The binder covers a surface of a DUF4375 domain-containing protein from Paenibacillaceae where loops bearing aromatic side chains lie among helices carrying both positive and negative charges.

Target sequence: MSQTIKEIYSLNQNNQNAEPEYALDKWYARLINKTADEIDLEDVSRMLTQNVFIDLGIKKAMEILSEDPIAGVFYDGQLLELLSAVDLDEFKDLSQLKLLLQEINNNLSNFDWSSEEDQIEYNELLTNCLNRINL

Starting minibinder, 88 residues: SILGQILEVVFVRRDGDPVRVGFLPDPDAVDVNVRDRGESRTVTFDVPSEEDAEALIATVLAAVAAYAATPAPIDELDAQLRALAAAR

Modelled complex:
Amino acid sequence: MSQTIKEIYSLNQNNQNAEPEYALDKWYARLINKTADEIDLEDVSRMLTQNVFIDLGIKKAMEILSEDPIAGVFYDGQLLELLSAVDLDEFKDLSQLKLLLQEINNNLSNFDWSSEEDQIEYNELLTNCLNRINL
Amino acid sequence: SILGQILEVVFVRRDGDPVRVGFLPDPDAVDVNVRDRGESRTVTFDVPSEEDAEALIATVLAAVAAYAATPAPIDELDAQLRALAAAR
């Protein structure tokens, strides 16, 4: 049986919080009842922006980027942008991040960009990320 | 990659610079992303119904239009949107 996020993080199942009133709290309540496989791009993007379960968010972001390097909720490339904003101290293994970014960089010509502006911004972002890691 | 059901509106400044605002509906919310000159901010709004979503979209579009007409930094728009979100 796949574990839910609540089970993975050993969250209290007898939580006395009332039914959540606000949208982000409702989203959080839905999130903790999902398994890691049920987490989608929108969930990962919110996890990264809201600083929620960051270790799992990083892992899922890297998995998504390995299949779709230009993934994004609002625009192509947004997921890499969100991941690049995460403090490097949150990463368990920077070598895996470096390998992912190098693979993306080696395949830049294969991406199907909806906008040339997005392509330019992505290439700059990727270059900056690689430079940061190689320090 | 495929962007779900995003509504995007672009405000073009006099010098041609765009300000982009995207709306992503969710069951109880609308995520609003604003993107300007390589910076991006996302604010989540409580929206219990489709009719509330339409009203919110109109309100956000008015705020972004006003922002685009001034030299204000994106952090001022972000603060305004977060204040609107907190008031709901």

At the start, binder I6, L24, D31 and N33 gather around target F74. Binder aspartates pair with target R30 and R46, and binder R35 reaches target Y75, D118 and E121. Every structure and binding outcome here is computed, not measured.

Is R35I a gain-of-affinity edit?

Result: No, predicted affinity falls sharply. On binder strand 3, arginine lies against target Y75 and forms salt bridges with D118 and E121. Isoleucine is short and uncharged, and the design cannot be placed reliably on the target, probably because it lacks both reach and charge.

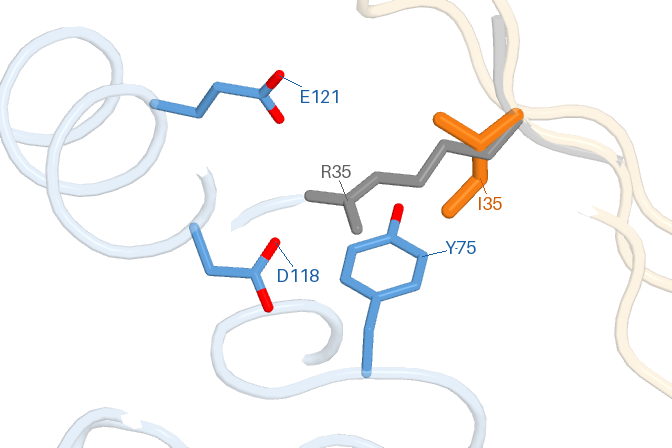
R35I is overlaid on the earlier pose, with the old side chain gray, the new one orange, and target Y75, D118 and E121 blue. Each close-up shows one of several predicted models, with close polar atoms joined by dashes; only those that persist from model to model count as bonds in the text.

Where does a design with R20M and S40N stand relative to the running best?

Result: Far behind in predicted binding. Binder R20, on strand 2, only grazes target E117, and S40, on strand 4, grazes target Y75 and E81. Such light contacts do not explain why the new design lacks a dependable pose, and neither edit can be singled out.

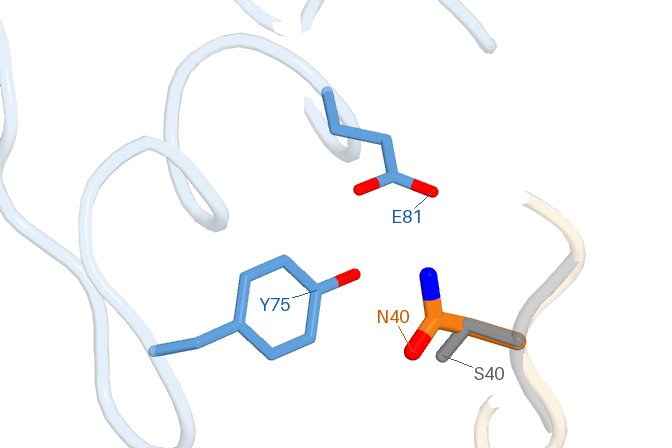
S40N is overlaid on the earlier pose beside target Y75 and E81.

After N33I and R35Y, how well does this binder bind?

Result: Much less well, the prediction suggests, with no clear binding position. On strand 3, isoleucine replaces an asparagine resting on target F74, while tyrosine removes the positive charge facing target D118 and E121. The missing charge is a plausible cause, though N33I may contribute.

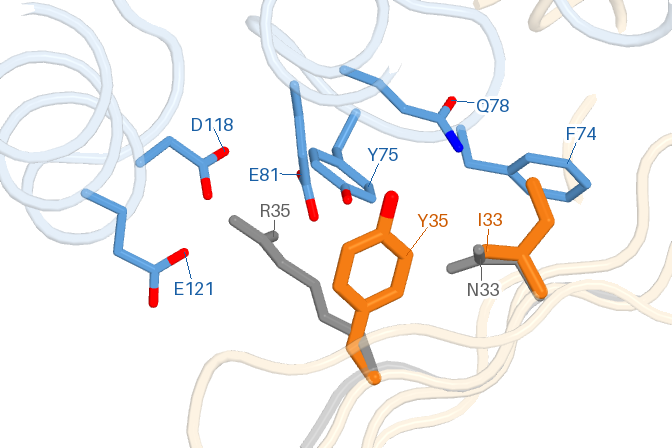
R35Y and N33I are overlaid on the earlier pose with target F74, Y75, Q78, E81, D118 and E121.

If you try S40A, what outcome do you anticipate?

Result: A decline in predicted binding. Serine brushes target Y75 and E81, whereas alanine brushes only Y75. The edit removes just a hydroxyl, suggesting that this small polar group is useful here.

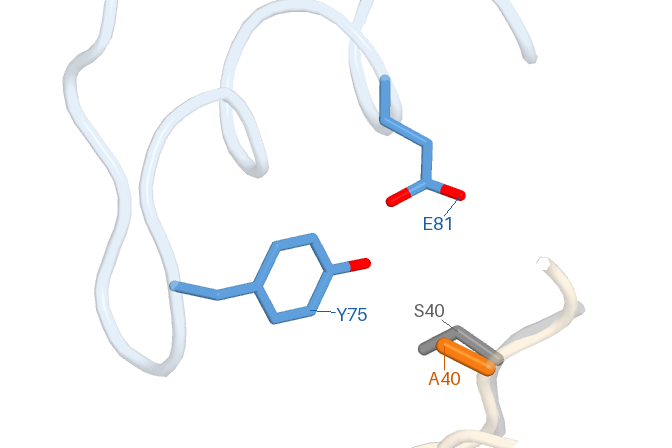
S40A is shown with target Y75 and E81.

Consider R14P. Does it raise, lower or preserve binding?

Result: It raises predicted binding, and R14P is carried forward in the running best. Neither residue at this binder loop position makes a lasting target contact, so contacts do not explain the gain. Proline restricts the backbone and may steady the loop.

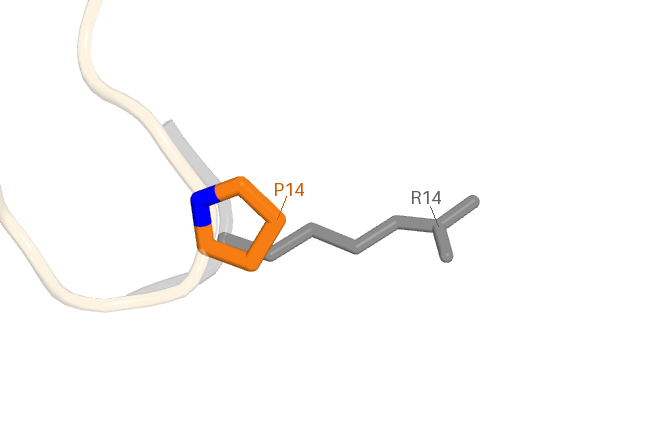
R14P is shown with no target residue near enough to draw.

Do G22Y, D26N and R35Q together increase affinity?

Result: No, computed affinity drops steeply, and the pose is uncertain. On strand 2, a bulky ring replaces a glycine near target F74, and asparagine neutralizes the aspartate that pairs with target R30 and R46. R35Q removes another charge, so crowding and lost salt bridges could both contribute.

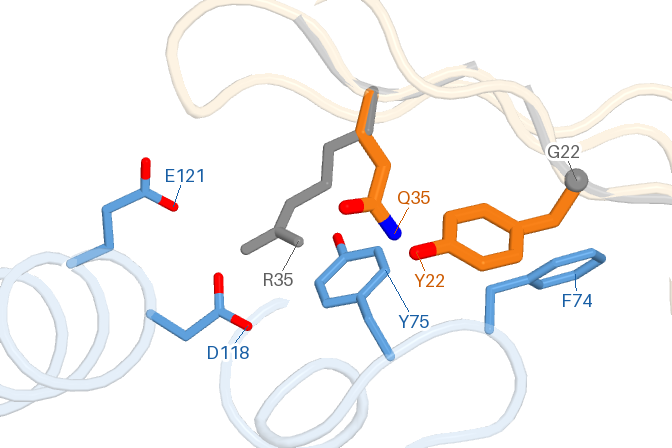
R35Q and G22Y are overlaid on the earlier pose with target F74, Y75, D118 and E121.

Where does R35Q alone stand against the running best?

Result: Far behind in modelled binding, with no trustworthy pose. Glutamine is polar and fairly long but cannot replace arginine's salt bridges to target D118 and E121. Polarity alone seems insufficient for this acidic patch.

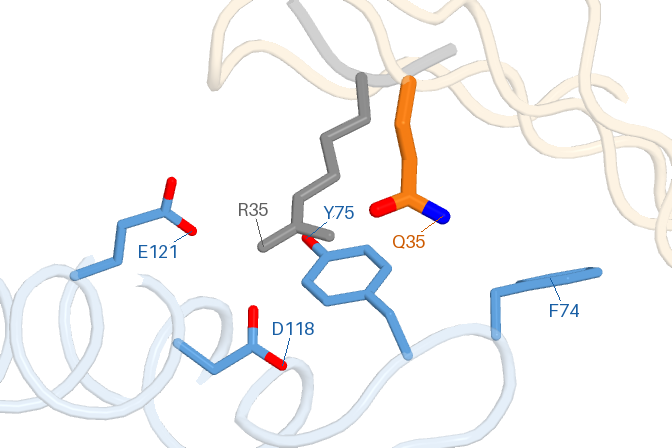
R35Q is shown with target F74, Y75, D118 and E121.

After I6M, P27E and D46N, how well does the design bind?

Result: About as well as before, by prediction, and the edits are not kept. In the binder's loops, M6 retains the nonpolar contact with target F74, and E27 rests against target R30, which proline only skims. On strand 4, N46 preserves the packing against target Y22 and A23 and the hydrogen bond to the A23 backbone, which needs no negative charge.

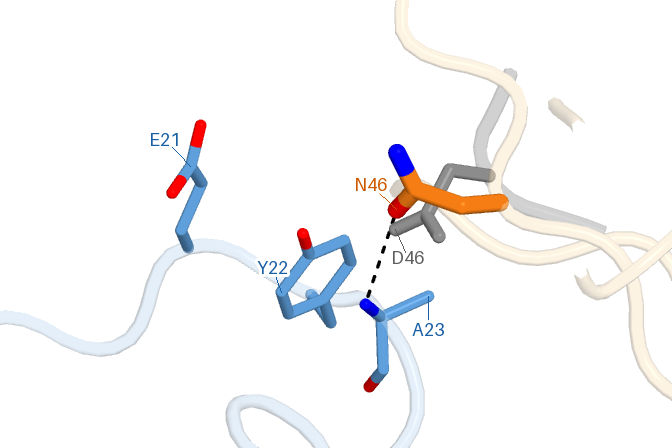
D46N is shown with target E21, Y22 and A23.

What outcome do you anticipate from T44I?

Result: Essentially no change in predicted binding, so threonine stays. On strand 4, isoleucine keeps the contact with target L24 and adds one with target R46. Both side chains branch near the backbone and may fit similarly, with the extra contact bringing no evident benefit.

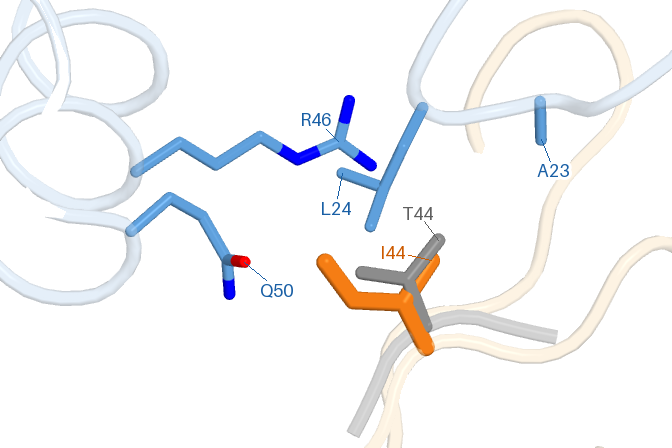
T44I is shown with target A23, L24, R46 and Q50.

Consider P27W. Does it raise, lower or preserve binding?

Result: It preserves computed binding and is not adopted. Tryptophan in this binder loop lies against target R30 more fully than proline does. As with the earlier glutamate, closer contact here appears to add little.

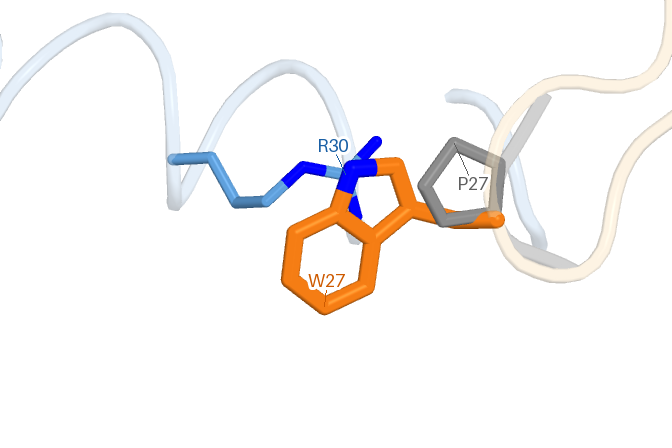
P27W is shown with target R30.

Do S1T and D31S bring a gain in affinity?

Result: No, they reduce predicted affinity. On strand 3, S31 offers target R46 a hydrogen bond in place of a salt bridge and gives up contact with target F74. The binder's first residue shifts its faint contact from target D40 and E42 to D76, and binder D28 leaves target K26. The lost salt bridge is a likely cause, but the edits are not tested separately.

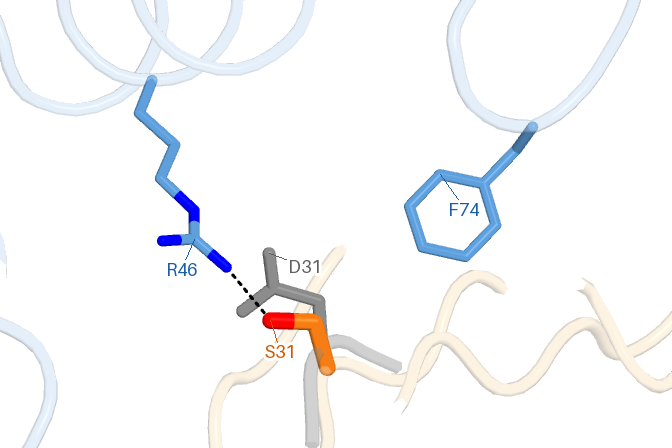
D31S is shown with target R46 and F74.

Where does G22S stand relative to the running best?

Result: Behind it in predicted binding. Serine on strand 2 sits against target F74, which glycine hardly reaches, but binder L24 loses its contact with target E42. Even a small side chain here may nudge the strand out of position.

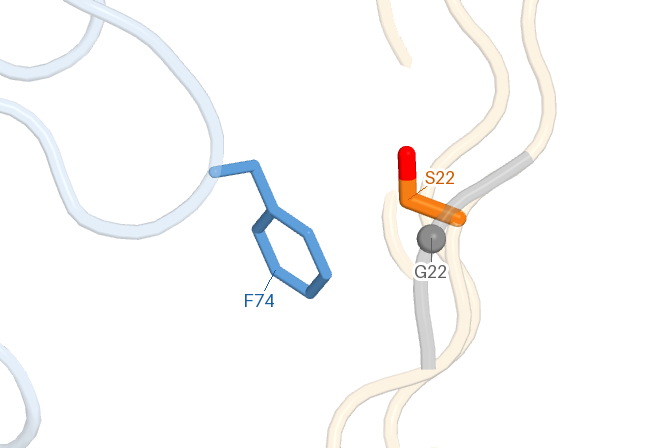
G22S is shown with target F74.

After L3P and I6V, how well does this binder bind?

Result: Better than before, by prediction, and both edits join the running best. In the binder's opening loop, P3 drops leucine's faint contact with target E42, while the smaller V6 still meets target F74. The contacts offer no clear explanation, though the pair may help the loop settle.

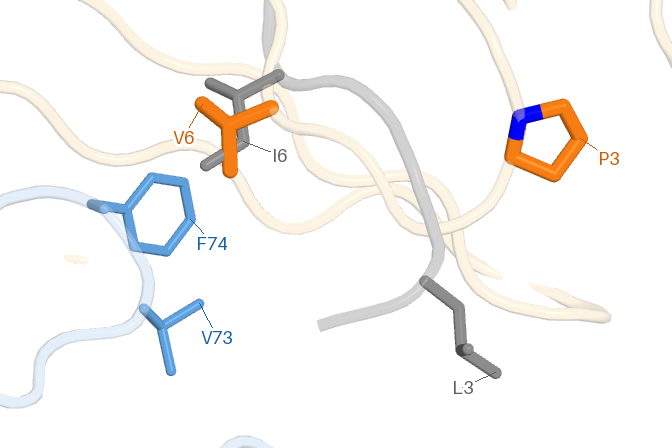
I6V and L3P are shown with target V73 and F74.

If you try R35N, what outcome do you anticipate?

Result: A large decline in modelled binding. Asparagine scarcely reaches target Y75, and the salt bridges to D118 and E121 disappear. Like isoleucine, tyrosine and glutamine, it lacks the positive charge this position seems to need.

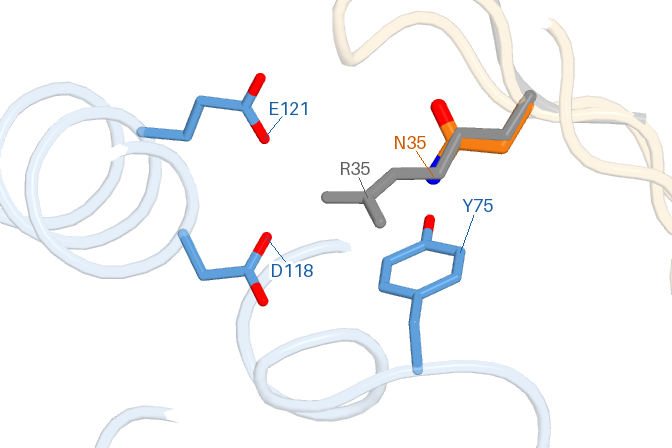
R35N is shown with target Y75, D118 and E121.

Consider Q5R, L7I and P73T. Do they raise, lower or preserve binding?

Result: They raise predicted binding, and all three enter the running best. In the opening loop, R5 forms a salt bridge with target E42, where glutamine has no stable contact, and binder I2 now meets target D76. Binder positions 7, on strand 1, and 73, in a loop, make no consistent target contact before or after. The new charge pair is a plausible explanation, although no design isolates it.

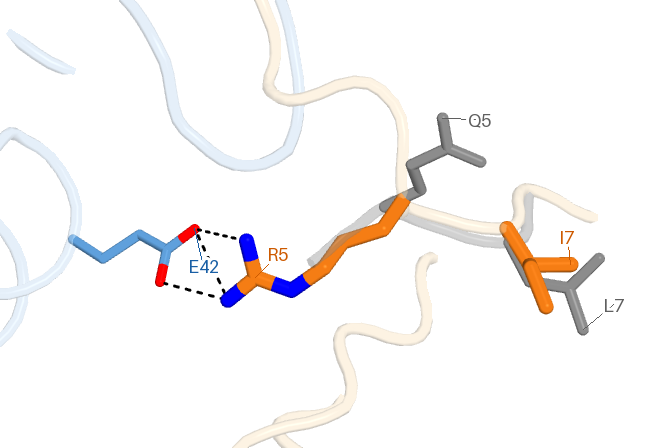
Q5R and L7I are shown with target E42.

Do D26T, R35Q and D46E increase affinity?

Result: No, predicted affinity is greatly reduced. Binder T26 loses the salt bridges to target R30 and R46, and Q35 keeps target Y75 but loses D118 and E121. Binder E46 still meets target Y22 and A23, without the backbone hydrogen bond. Binder I2 also leaves target D76, and binder S40 loses a hydrogen bond to target Y75. The earlier R35Q result suggests that this edit could account for much of the drop.

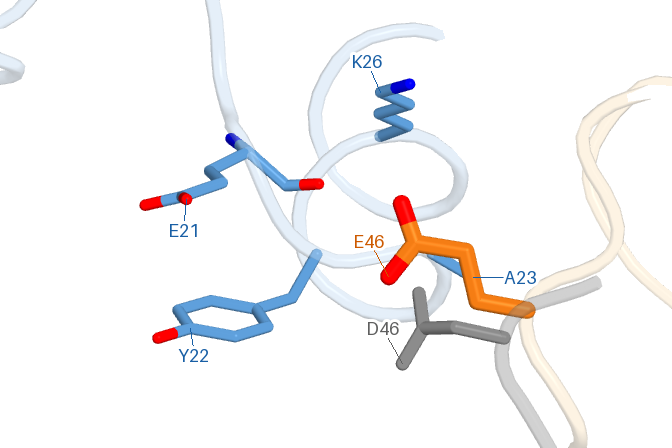
D46E is shown with target E21, Y22, A23 and K26.

The overall best design carries L3P, Q5R, I6V, L7I, R14P and P73T. It is predicted to bind far better than the start, with a confidently modelled interface.

Final sequence: SIPGRVIEVVFVRPDGDPVRVGFLPDPDAVDVNVRDRGESRTVTFDVPSEEDAEALIATVLAAVAAYAATPATIDELDAQLRALAAAR

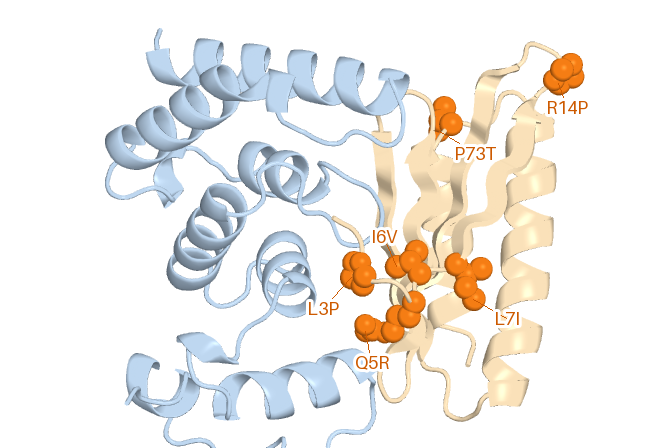
The final complex shows the target in pale blue and the binder in pale orange, with side chains that differ from the start as orange spheres.

The predictions favor a binder that surrounds target F74 and Y75 while matching the charges nearby. The clearest preference is for long, positive arginine at binder position 35, lying against target Y75 and reaching D118 and E121. Binder D26 supplies negative charge to target R30 and R46, and D31 to R46, though these aspartates are changed only alongside other edits. Binder L24, D31 and N33 cover target F74, and the hydroxyl of binder S40 bonds to target Y75.

In the favored opening loop, binder S1 hydrogen-bonds with target D68, I70 and G72, I2 lies across target F74, Y75 and D76, P3 now meets target V73, and R5 pairs with target E42. Proline is also preferred at binder position 14, away from the interface. Binder positions 27 and 44 tolerate the replacements tried, and position 46 appears to accept aspartate or asparagine, both of which bond to the target backbone.

The predictions argue against neutralizing binder R35, removing the hydroxyl of S40 or enlarging G22, and, less certainly, against giving up the charges of D26 and D31.